Biochemist: How does our starting design, a 68-residue minibinder, sit on its target, a DUF4440 domain-containing protein from a Candidatus Rokubacteria bacterium?

Target: MACGALLVASTIVEAAGYIDTAAKFLTAWGRGNWEELATVAADRVTVSVDGKDSVIDVTSKKTDVTLVFPFKGLSTVRTGGAVTGVSVDDITVMVKGEEKKGKGTLTLAESDGKITVIKVAVQ

Starting binder: SSKKEERAKKRVEEAKELQKEAMKAAEKDPERVKEILKEGEKILKENPDNYNVMLEVNKLILLVLAIL

Backbone model:
């Protein structure tokens, strides 16, 4: 009881920081809000969409990979108990002029409160 | 216009308060956490185009689903 409760509370506290960063990133990216994006993103964020590489260049406000908003059916993705990403029941990603639409899984790597790498899988 | 902005500000504050409530309830009251999820989804459905509402509700939804 006490040990299990402590572990769960610790997991939620750790997840809250990641969730704040990921939610801000996804909302800012999906709405084209470069100022908000800069608060939670590295200068260049590498993005892989089903193995096709692209970049979000936050300092130059330039990218050929975008989300079509709003998100529907959000959930969390865990690896070994830690939240590592977001699942979306219906996502649309534009990458280098091509549309990818379907159920999406986004893994967002974070360092010091900044998203650095995103892997997107669209089914 | 200004009435729409005022309602949106109320929804932002409501979403922030629900985040605090979800953290407080967490593993102790999963039924309340489930209710909070429904409240968040309703706020988003009613305010789909407001950036700040969307942001706070996305935080809320992801937090709640991490708890559950």
């Amino acid at each position: 009881m006490a040990c299990g409760a402590l572990l769960v509370a610790s997991t939620i506290v750790e997840a809250a920081g990641y969730i704040d960063t990921a939610a801000k990133f996804l909302t800012a990216w999906g709405r084209g809000n470069w100022e908000e994006l800069a608060t939670v993103a590295a200068d260049r964020v590498t993005v892989s969409v089903d193995g096709k590489d692209s970049v979000i260049d936050v300092t130059s406000k330039k990218t050929d990979v975008t989300l079509v908003f709003p998100f529907k059916g959000l959930s969390t993705v865990r690896t070994g108990g830690a939240v590592t990403g977001v699942s979306v029941d219906d996502i649309t990603v534009m990458v280098k002029g091509e549309e990818k639409k379907g159920k999406g899984t986004l893994t967002l790597a974070e360092s010091d409160g900044k998203i650095t790498v995103i892997k997107v899988a669209v089914q | 216009s200004s009435k729409k902005e005022e309602r949106a500000k109320k929804r932002v504050e409501e979403a922030k308060e629900l985040q605090k409530e979800a953290m407080k309830a967490a593993e102790k009251d999963p039924e309340r956490v489930k209710e909070i999820l429904k409240e968040g989804e309703k706020i988003l459905k009613e305010n789909p185009d407001n950036y700040n509402v969307m942001l706070e509700v996305n935080k809320l939804i992801l937090l709640v689903l991490a708890i559950l």

Structural biologist: All structures and binding outcomes here are computed, not measured. The binder leans mainly on its third helix. Its Tyr51, Met54, Leu55 and Asn58 gather around target Thr27, its Leu62 meets target Ile19, Ala23 and Val86, and its Ala66 backbone hydrogen-bonds to target Arg78. Each variant is made from the best design so far, the incumbent, which changes only when bettered.

Biochemist: True or false: with aspartate in place of Pro48 and glutamine in place of Tyr51, the binder is predicted to bind less well.

Structural biologist: True, far less well. Tyr51 lies against target Thr27, Ala28, Arg31, Asn33 and Glu36, whereas glutamine keeps only Arg31. Binder loop position 48 loses a glancing contact, and Asn58 loses its hydrogen bond to target Thr27. The missing ring is the likelier cause, though the mutations come together.

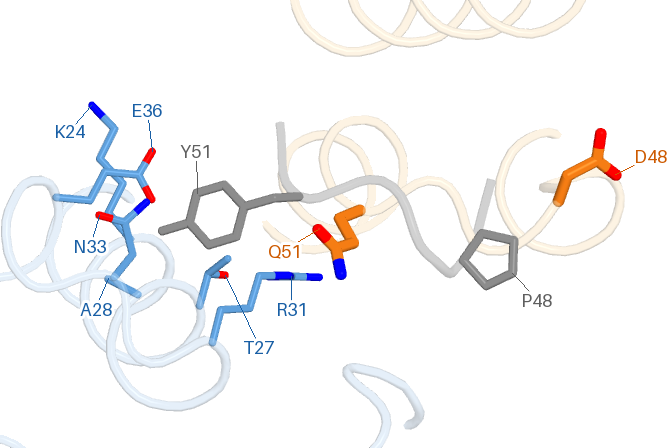
Glutamine in place of Tyr51 and aspartate in place of Pro48 near target Thr27 and Arg31, with old side chains gray, new ones orange and target residues blue. These views use one predicted model apiece and draw its polar contacts as dashes; the text counts only contacts that most of the models share.

Biochemist: Is serine in place of Asn50, with glutamate in place of Met54, a gain, a loss or neutral?

Structural biologist: A predicted gain, and both enter the incumbent. Like methionine, Glu54 touches target Thr27 and Phe69, but it turns simple contact with target Arg31 into a salt bridge. That charge pairing probably explains the gain, since neither residue at binder loop position 50 steadily touches the target.

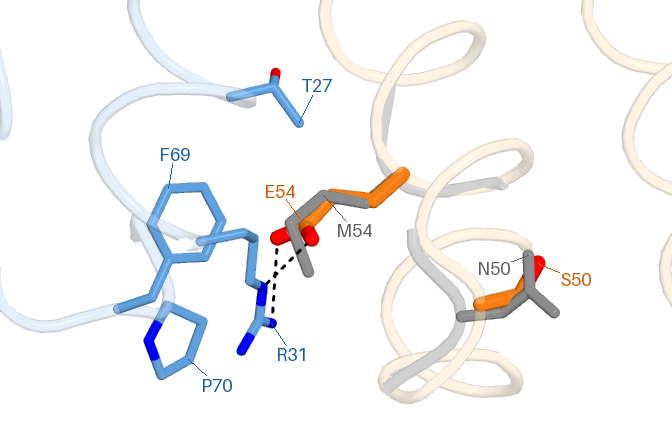
Glutamate in place of Met54 and serine in place of Asn50, with target Thr27, Arg31 and Phe69.

Biochemist: In what direction, if any, would glutamate in place of binder Lys24 and proline in place of Glu54 move binding?

Structural biologist: Steeply downward, by prediction. Binder position 24 is off the interface. Pro54 touches target Phe71 but gives up the salt bridge, and binder Asn58 loses its hydrogen bond. Lacking an amide hydrogen, proline may also distort the third helix.

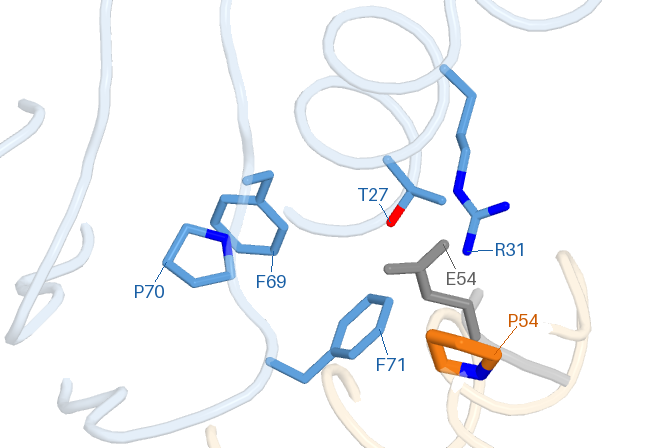
Proline in place of Glu54, with target Thr27, Arg31 and Phe71.

Biochemist: Suppose the incumbent acquires methionine in place of Glu54 and glutamine in place of Asn58. Which way does binding move?

Structural biologist: Downward, the prediction says. Gln58 still hydrogen-bonds to target Thr27 and also reaches target Phe71, but uncharged Met54 cannot form the salt bridge to target Arg31. Undoing that pairing plausibly accounts for the decline.

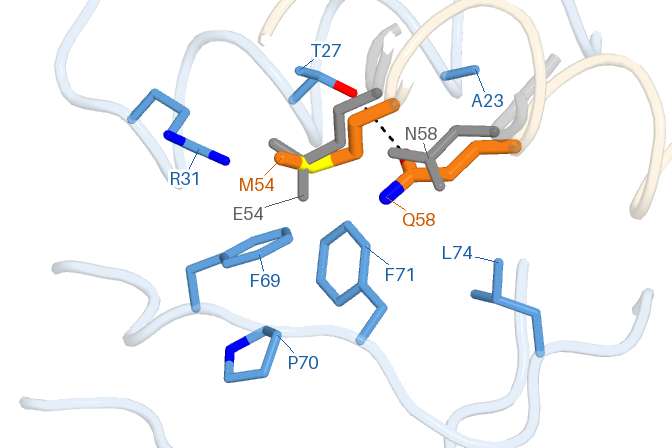
Glutamine in place of Asn58 and methionine in place of Glu54, with target Thr27, Arg31 and Phe71.

Biochemist: True or false: tyrosine in place of Asn58 and glutamine in place of Ile67 weaken predicted binding.

Structural biologist: True. Tyr58 nestles against target Phe69, Phe71 and Leu74 and hydrogen-bonds to the Phe71 backbone, but the bond to target Thr27 goes. Gln67 only grazes target Arg78. The added aromatic contact apparently cannot repay what this pair costs.

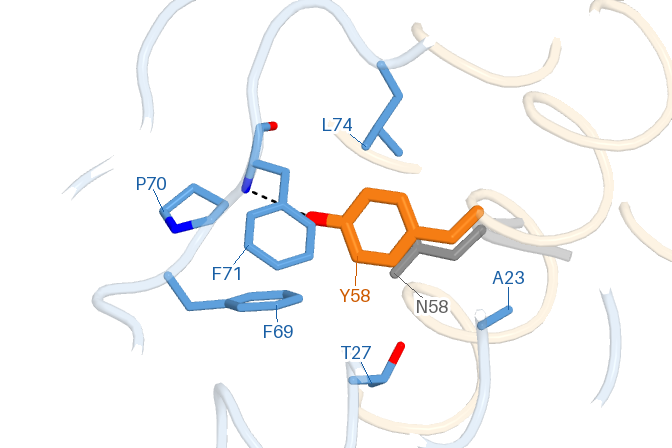
Tyrosine in place of Asn58, with target Thr27, Phe69, Phe71 and Leu74.

Biochemist: Label alanine in place of Glu54, with isoleucine in place of Leu63: gain, loss or neutral?

Structural biologist: A predicted loss. Ala54 scarcely reaches target Thr27 and Arg31 and has no charge to offer. Ile63 trades target Ala16 for a faint touch on target Ile19. This again fits a useful salt bridge, although either mutation could contribute.

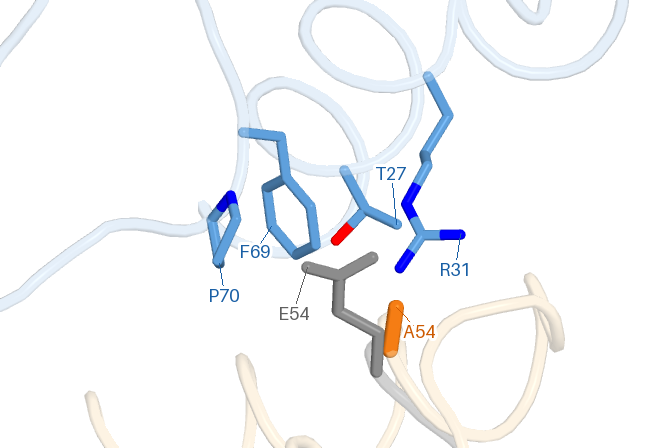
Alanine in place of Glu54, with target Thr27, Arg31 and Phe69.

Biochemist: Which way, if any, would glutamate in place of Lys59 and tyrosine in place of Leu65 shift binding?

Structural biologist: Far downward, as modelled. Lys59 rests against target Asp20 and Ala23, so glutamate brings a negative charge beside that aspartate, probably causing repulsion. Bulky Tyr65 loses leucine's contact with target Ser75 and only brushes the neighboring Leu74 and Thr76.

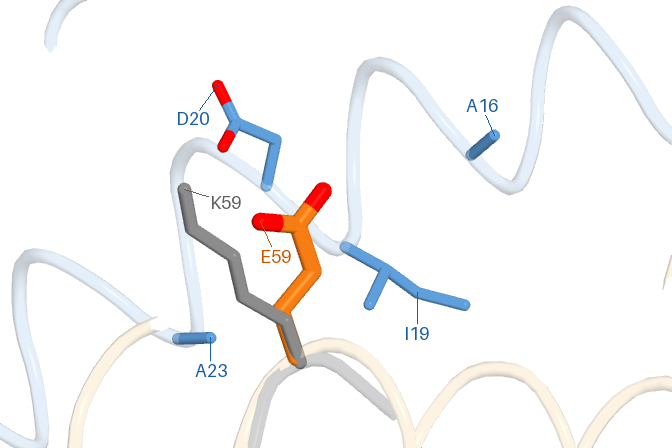
Glutamate in place of Lys59, with target Asp20 and Ala23.

Biochemist: If the incumbent takes just alanine in place of Leu65, where does binding go?

Structural biologist: Upward in the prediction, so Ala65 is carried forward. It touches target Ser75 as leucine does. Elsewhere, binder Leu55 gains target Ala23 and binder Leu63 leaves target Ala16. A small side chain may let the helix settle more comfortably against the target's strand.

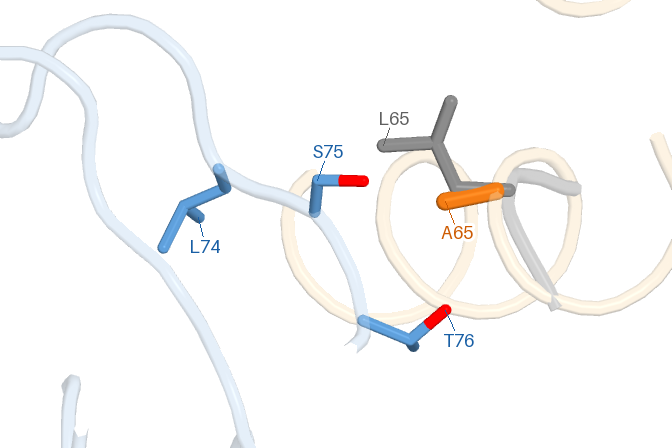
Alanine in place of Leu65, with target Leu74, Ser75 and Thr76.

Biochemist: True or false: with alanine in place of Val12 and leucine in place of Glu41, the binder falls behind the incumbent in predicted binding.

Structural biologist: False; it is predicted to bind better, and both mutations stay. These positions, in the first and second helices, have no steady target contact before or after. Binder Glu27 newly meets target Ala5, but the contacts do not really explain the gain.

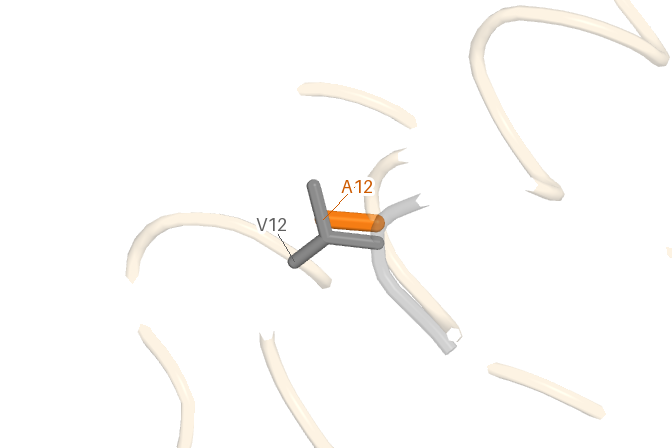
Alanine in place of binder Val12, with no target residue close enough to draw.

Biochemist: Gain, loss or neutral for serine in place of Tyr51 and leucine in place of Ala66?

Structural biologist: A large predicted loss. Ser51 merely skims target Arg31, surrendering tyrosine's broad contact and the hydrogen bond it makes to the target Ala28 backbone in the incumbent. Leu66 keeps the backbone bond to target Arg78 and adds target Ala15 and Ile19, while binder Ile67 leaves target Ile12. I suspect mainly the lost ring.

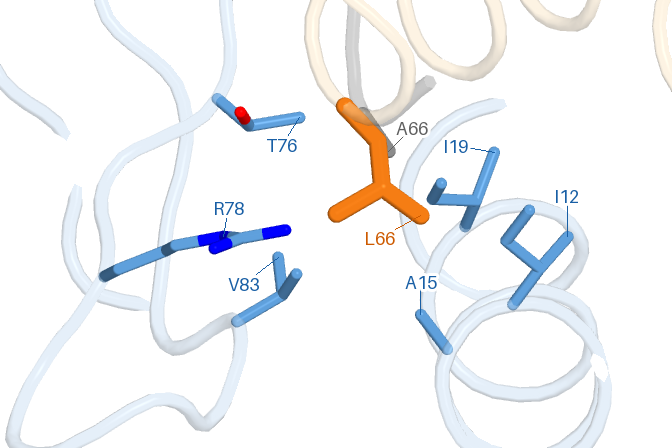
Leucine in place of Ala66, with target Ala15, Ile19 and Arg78.

Biochemist: In what direction, if any, would alanine in place of Met23 and proline in place of Glu54 take binding?

Structural biologist: Sharply downward, as computed. Met23, on the binder's first helix, covers target Ile12 and Val13, and Glu54 engages target Thr27 and Arg31. Neither replacement holds any steady contact, so separate parts of the interface suffer and the blame cannot be divided.

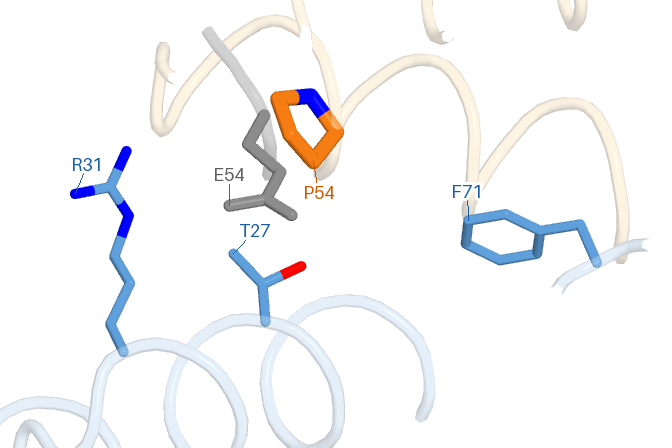
Proline in place of Glu54, beside target Thr27, Arg31 and Phe71.

Biochemist: Imagine the incumbent with phenylalanine in place of Leu55 and lysine in place of Ala66. Which way does binding move?

Structural biologist: Predicted binding falls a long way. Phe55 meets the same target residues as leucine: Ala23, Lys24 and Thr27. Lys66 reaches target Ala15, Ile19 and Val83 and keeps its backbone bond, but puts positive charge beside target Arg78. Repulsion there, or crowding at either site, could be responsible.

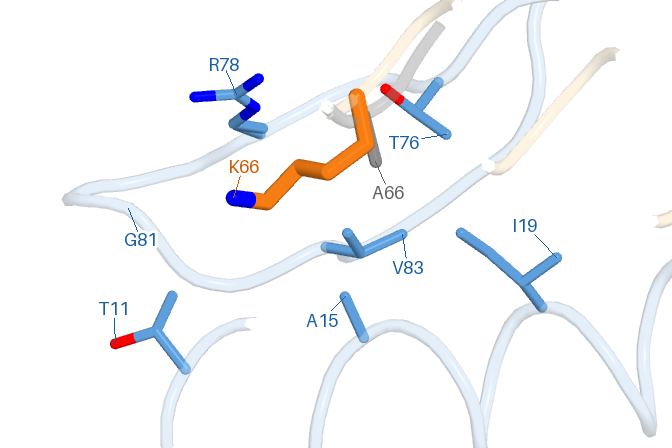
Lysine in place of Ala66, with target Ala15, Ile19, Arg78 and Val83.

Biochemist: True or false: tyrosine in place of Asn58 and alanine in place of Leu63 lower predicted binding.

Structural biologist: True, and greatly. Tyr58 lies against target Ala23, Phe71 and Leu74, again without the hydrogen bond to target Thr27. Binder position 63 has only marginal contact either way, which points toward the tyrosine, though alanine might also affect the binder's own packing.

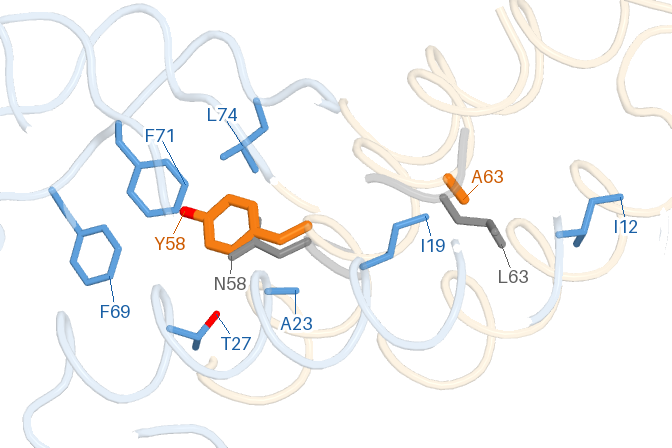
Tyrosine in place of Asn58 and alanine in place of Leu63, with target Ile19, Thr27, Phe71 and Leu74.

Biochemist: How would you label arginine in place of Tyr51: gain, loss or neutral?

Structural biologist: A large loss in modelled binding. Arg51 forms a salt bridge with target Glu36 and still touches target Arg31, but abandons target Thr27, Ala28 and Asn33. This lone mutation suggests that a charge pair cannot substitute for a flat ring across this patch.

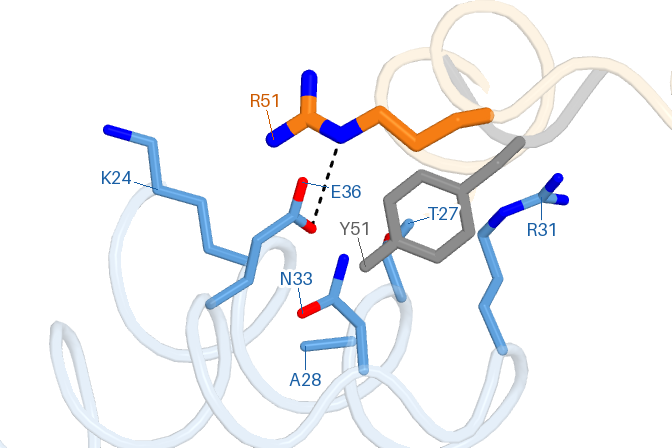
Arginine in place of Tyr51, with target Ala28, Arg31 and Glu36.

Biochemist: Where, if anywhere, would phenylalanine in place of Tyr51 move binding?

Structural biologist: Predicted binding stays about level, and the incumbent keeps tyrosine. Phe51 retains target Thr27, Ala28, Arg31 and Glu36, losing Asn33 and the hydrogen bond to Ala28. The backbone of binder Asp49 picks up a bond to target Arg31. The ring seems to matter much more than the hydroxyl.

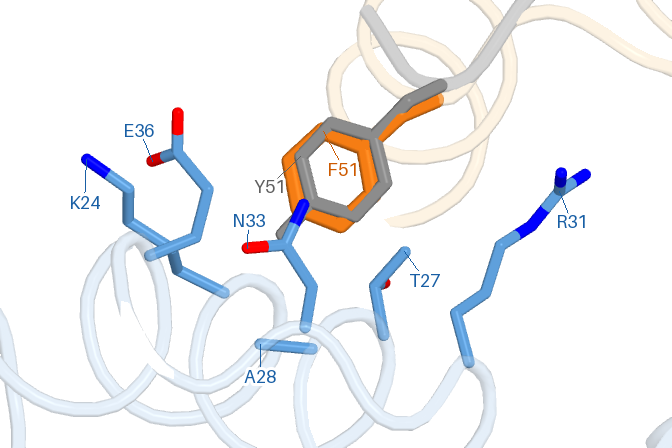
Phenylalanine in place of Tyr51, with target Thr27, Ala28, Arg31 and Glu36.

Biochemist: Suppose the incumbent acquires histidine in place of Tyr51 and glycine in place of Leu55. Which direction then?

Structural biologist: Far downward, by prediction. His51 preserves much of the ring contact but loses target Glu36 and the bond to target Ala28. Gly55 gives up target Ala23 and Lys24 and hardly reaches Thr27. Glycine may also loosen the helix, so histidine cannot be judged separately.

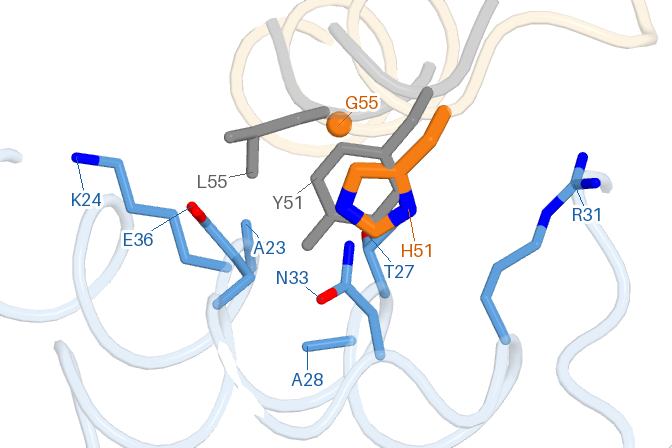
Histidine in place of Tyr51 and glycine in place of Leu55, with target Ala23, Lys24, Thr27 and Arg31.

Biochemist: True or false: glutamate in place of Lys59 and threonine in place of Leu62 leave predicted binding below the incumbent's.

Structural biologist: True, far below. The variant cannot be placed reliably on the target, so its contacts are unknown. In the incumbent, Leu62 sits among target Ile19, Ala23, Leu74, Ser75, Thr76 and Val86. Smaller, polar threonine would probably fill that largely hydrophobic pocket poorly, while Glu59 may repel target Asp20.

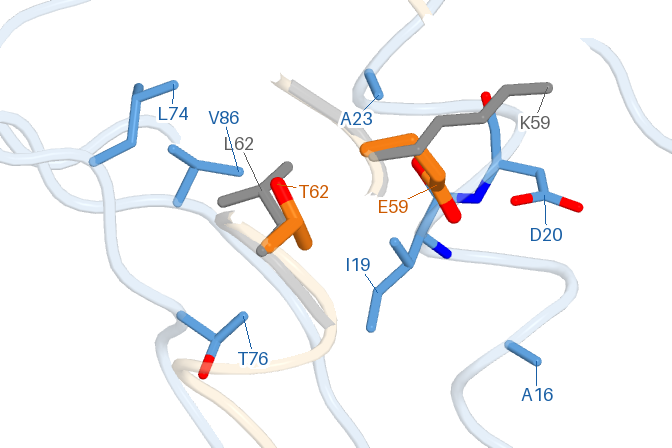
Threonine in place of Leu62 and glutamate in place of Lys59, laid onto the incumbent's pose, with target Ile19, Asp20, Leu74 and Val86.

Biochemist: Is leucine in place of Asn58, with methionine in place of Ala66, a gain, a loss or neutral?

Structural biologist: A large computed loss. Leu58 touches target Ala23, Phe69 and Phe71, but its side chain cannot hydrogen-bond to target Thr27. Met66 keeps its backbone bond and adds target Ile12, Ala15 and Ile19. The lost polar bond or the extra bulk may outweigh the new hydrophobic contact.

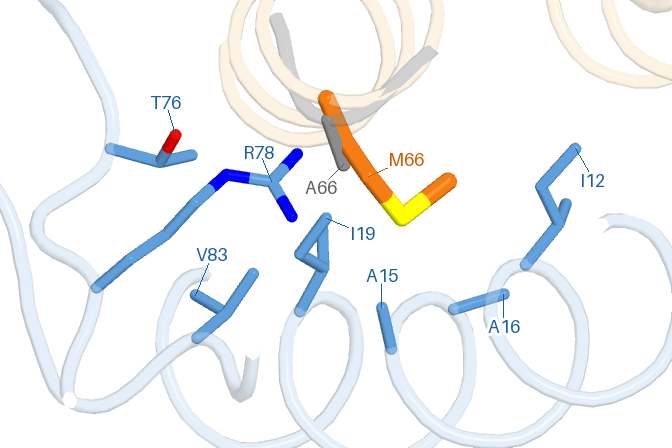
Methionine in place of Ala66, with target Ile12, Ala15, Ile19 and Arg78.

Biochemist: In what direction, if any, would phenylalanine in place of Met23 and glutamine in place of Tyr51 move binding?

Structural biologist: Strongly downward in the prediction. Phe23 covers target Ile12 and Val13 as methionine does, whereas Gln51 again retains only target Arg31. Losing tyrosine's ring is the more likely cause.

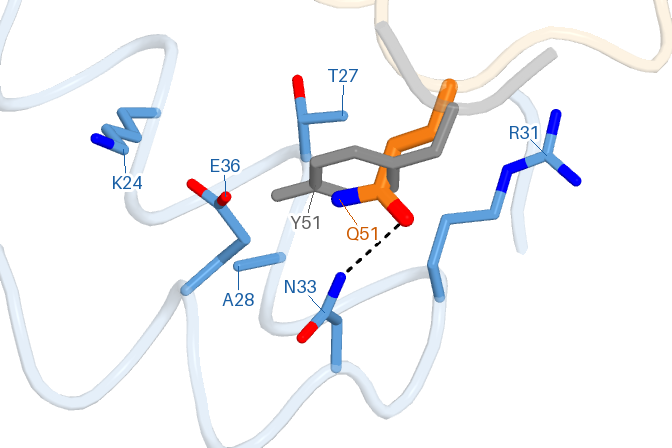
Glutamine in place of Tyr51, with target Thr27, Ala28, Arg31 and Glu36.

Biochemist: Which design comes out best overall?

Structural biologist: The one with alanine in place of Val12, leucine in place of Glu41, serine in place of Asn50, glutamate in place of Met54 and alanine in place of Leu65. It is predicted to bind far better than the start, with a confidently modelled interface.

Final binder: SSKKEERAKKRAEEAKELQKEAMKAAEKDPERVKEILKEGLKILKENPDSYNVELEVNKLILLVAAIL

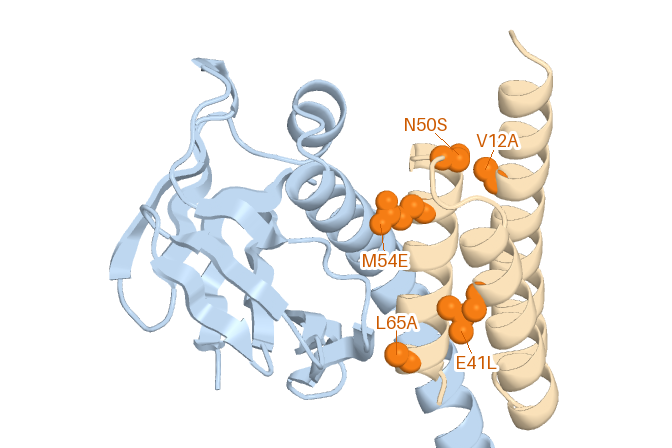
The whole final complex, with the target pale blue, the binder pale orange and side chains that differ from the start as orange spheres.

Biochemist: So what does this target want from a binder?

Structural biologist: The predictions favor a helix presenting tyrosine or phenylalanine at position 51 to target Thr27, Ala28 and Arg31, and a small residue at 65 against target Ser75. Single mutations support both. Less directly, paired mutations favor binder Glu54 for a salt bridge to target Arg31, Asn58 for a hydrogen bond to target Thr27, and leucines at 55 and 62 for hydrophobic contact. They also favor a sizeable nonpolar residue at binder position 23 over target Ile12 and Val13, and alanine at 66, whose backbone already engages target Arg78.

They argue against proline or glycine within the binding helix, glutamine, serine or arginine at 51, negative charge at 59 beside target Asp20, and positive charge at 66 beside target Arg78. Every variant with a larger side chain at binder position 58 or 66 has weaker predicted binding despite new contacts, so touching more of the target is no guarantee of improvement.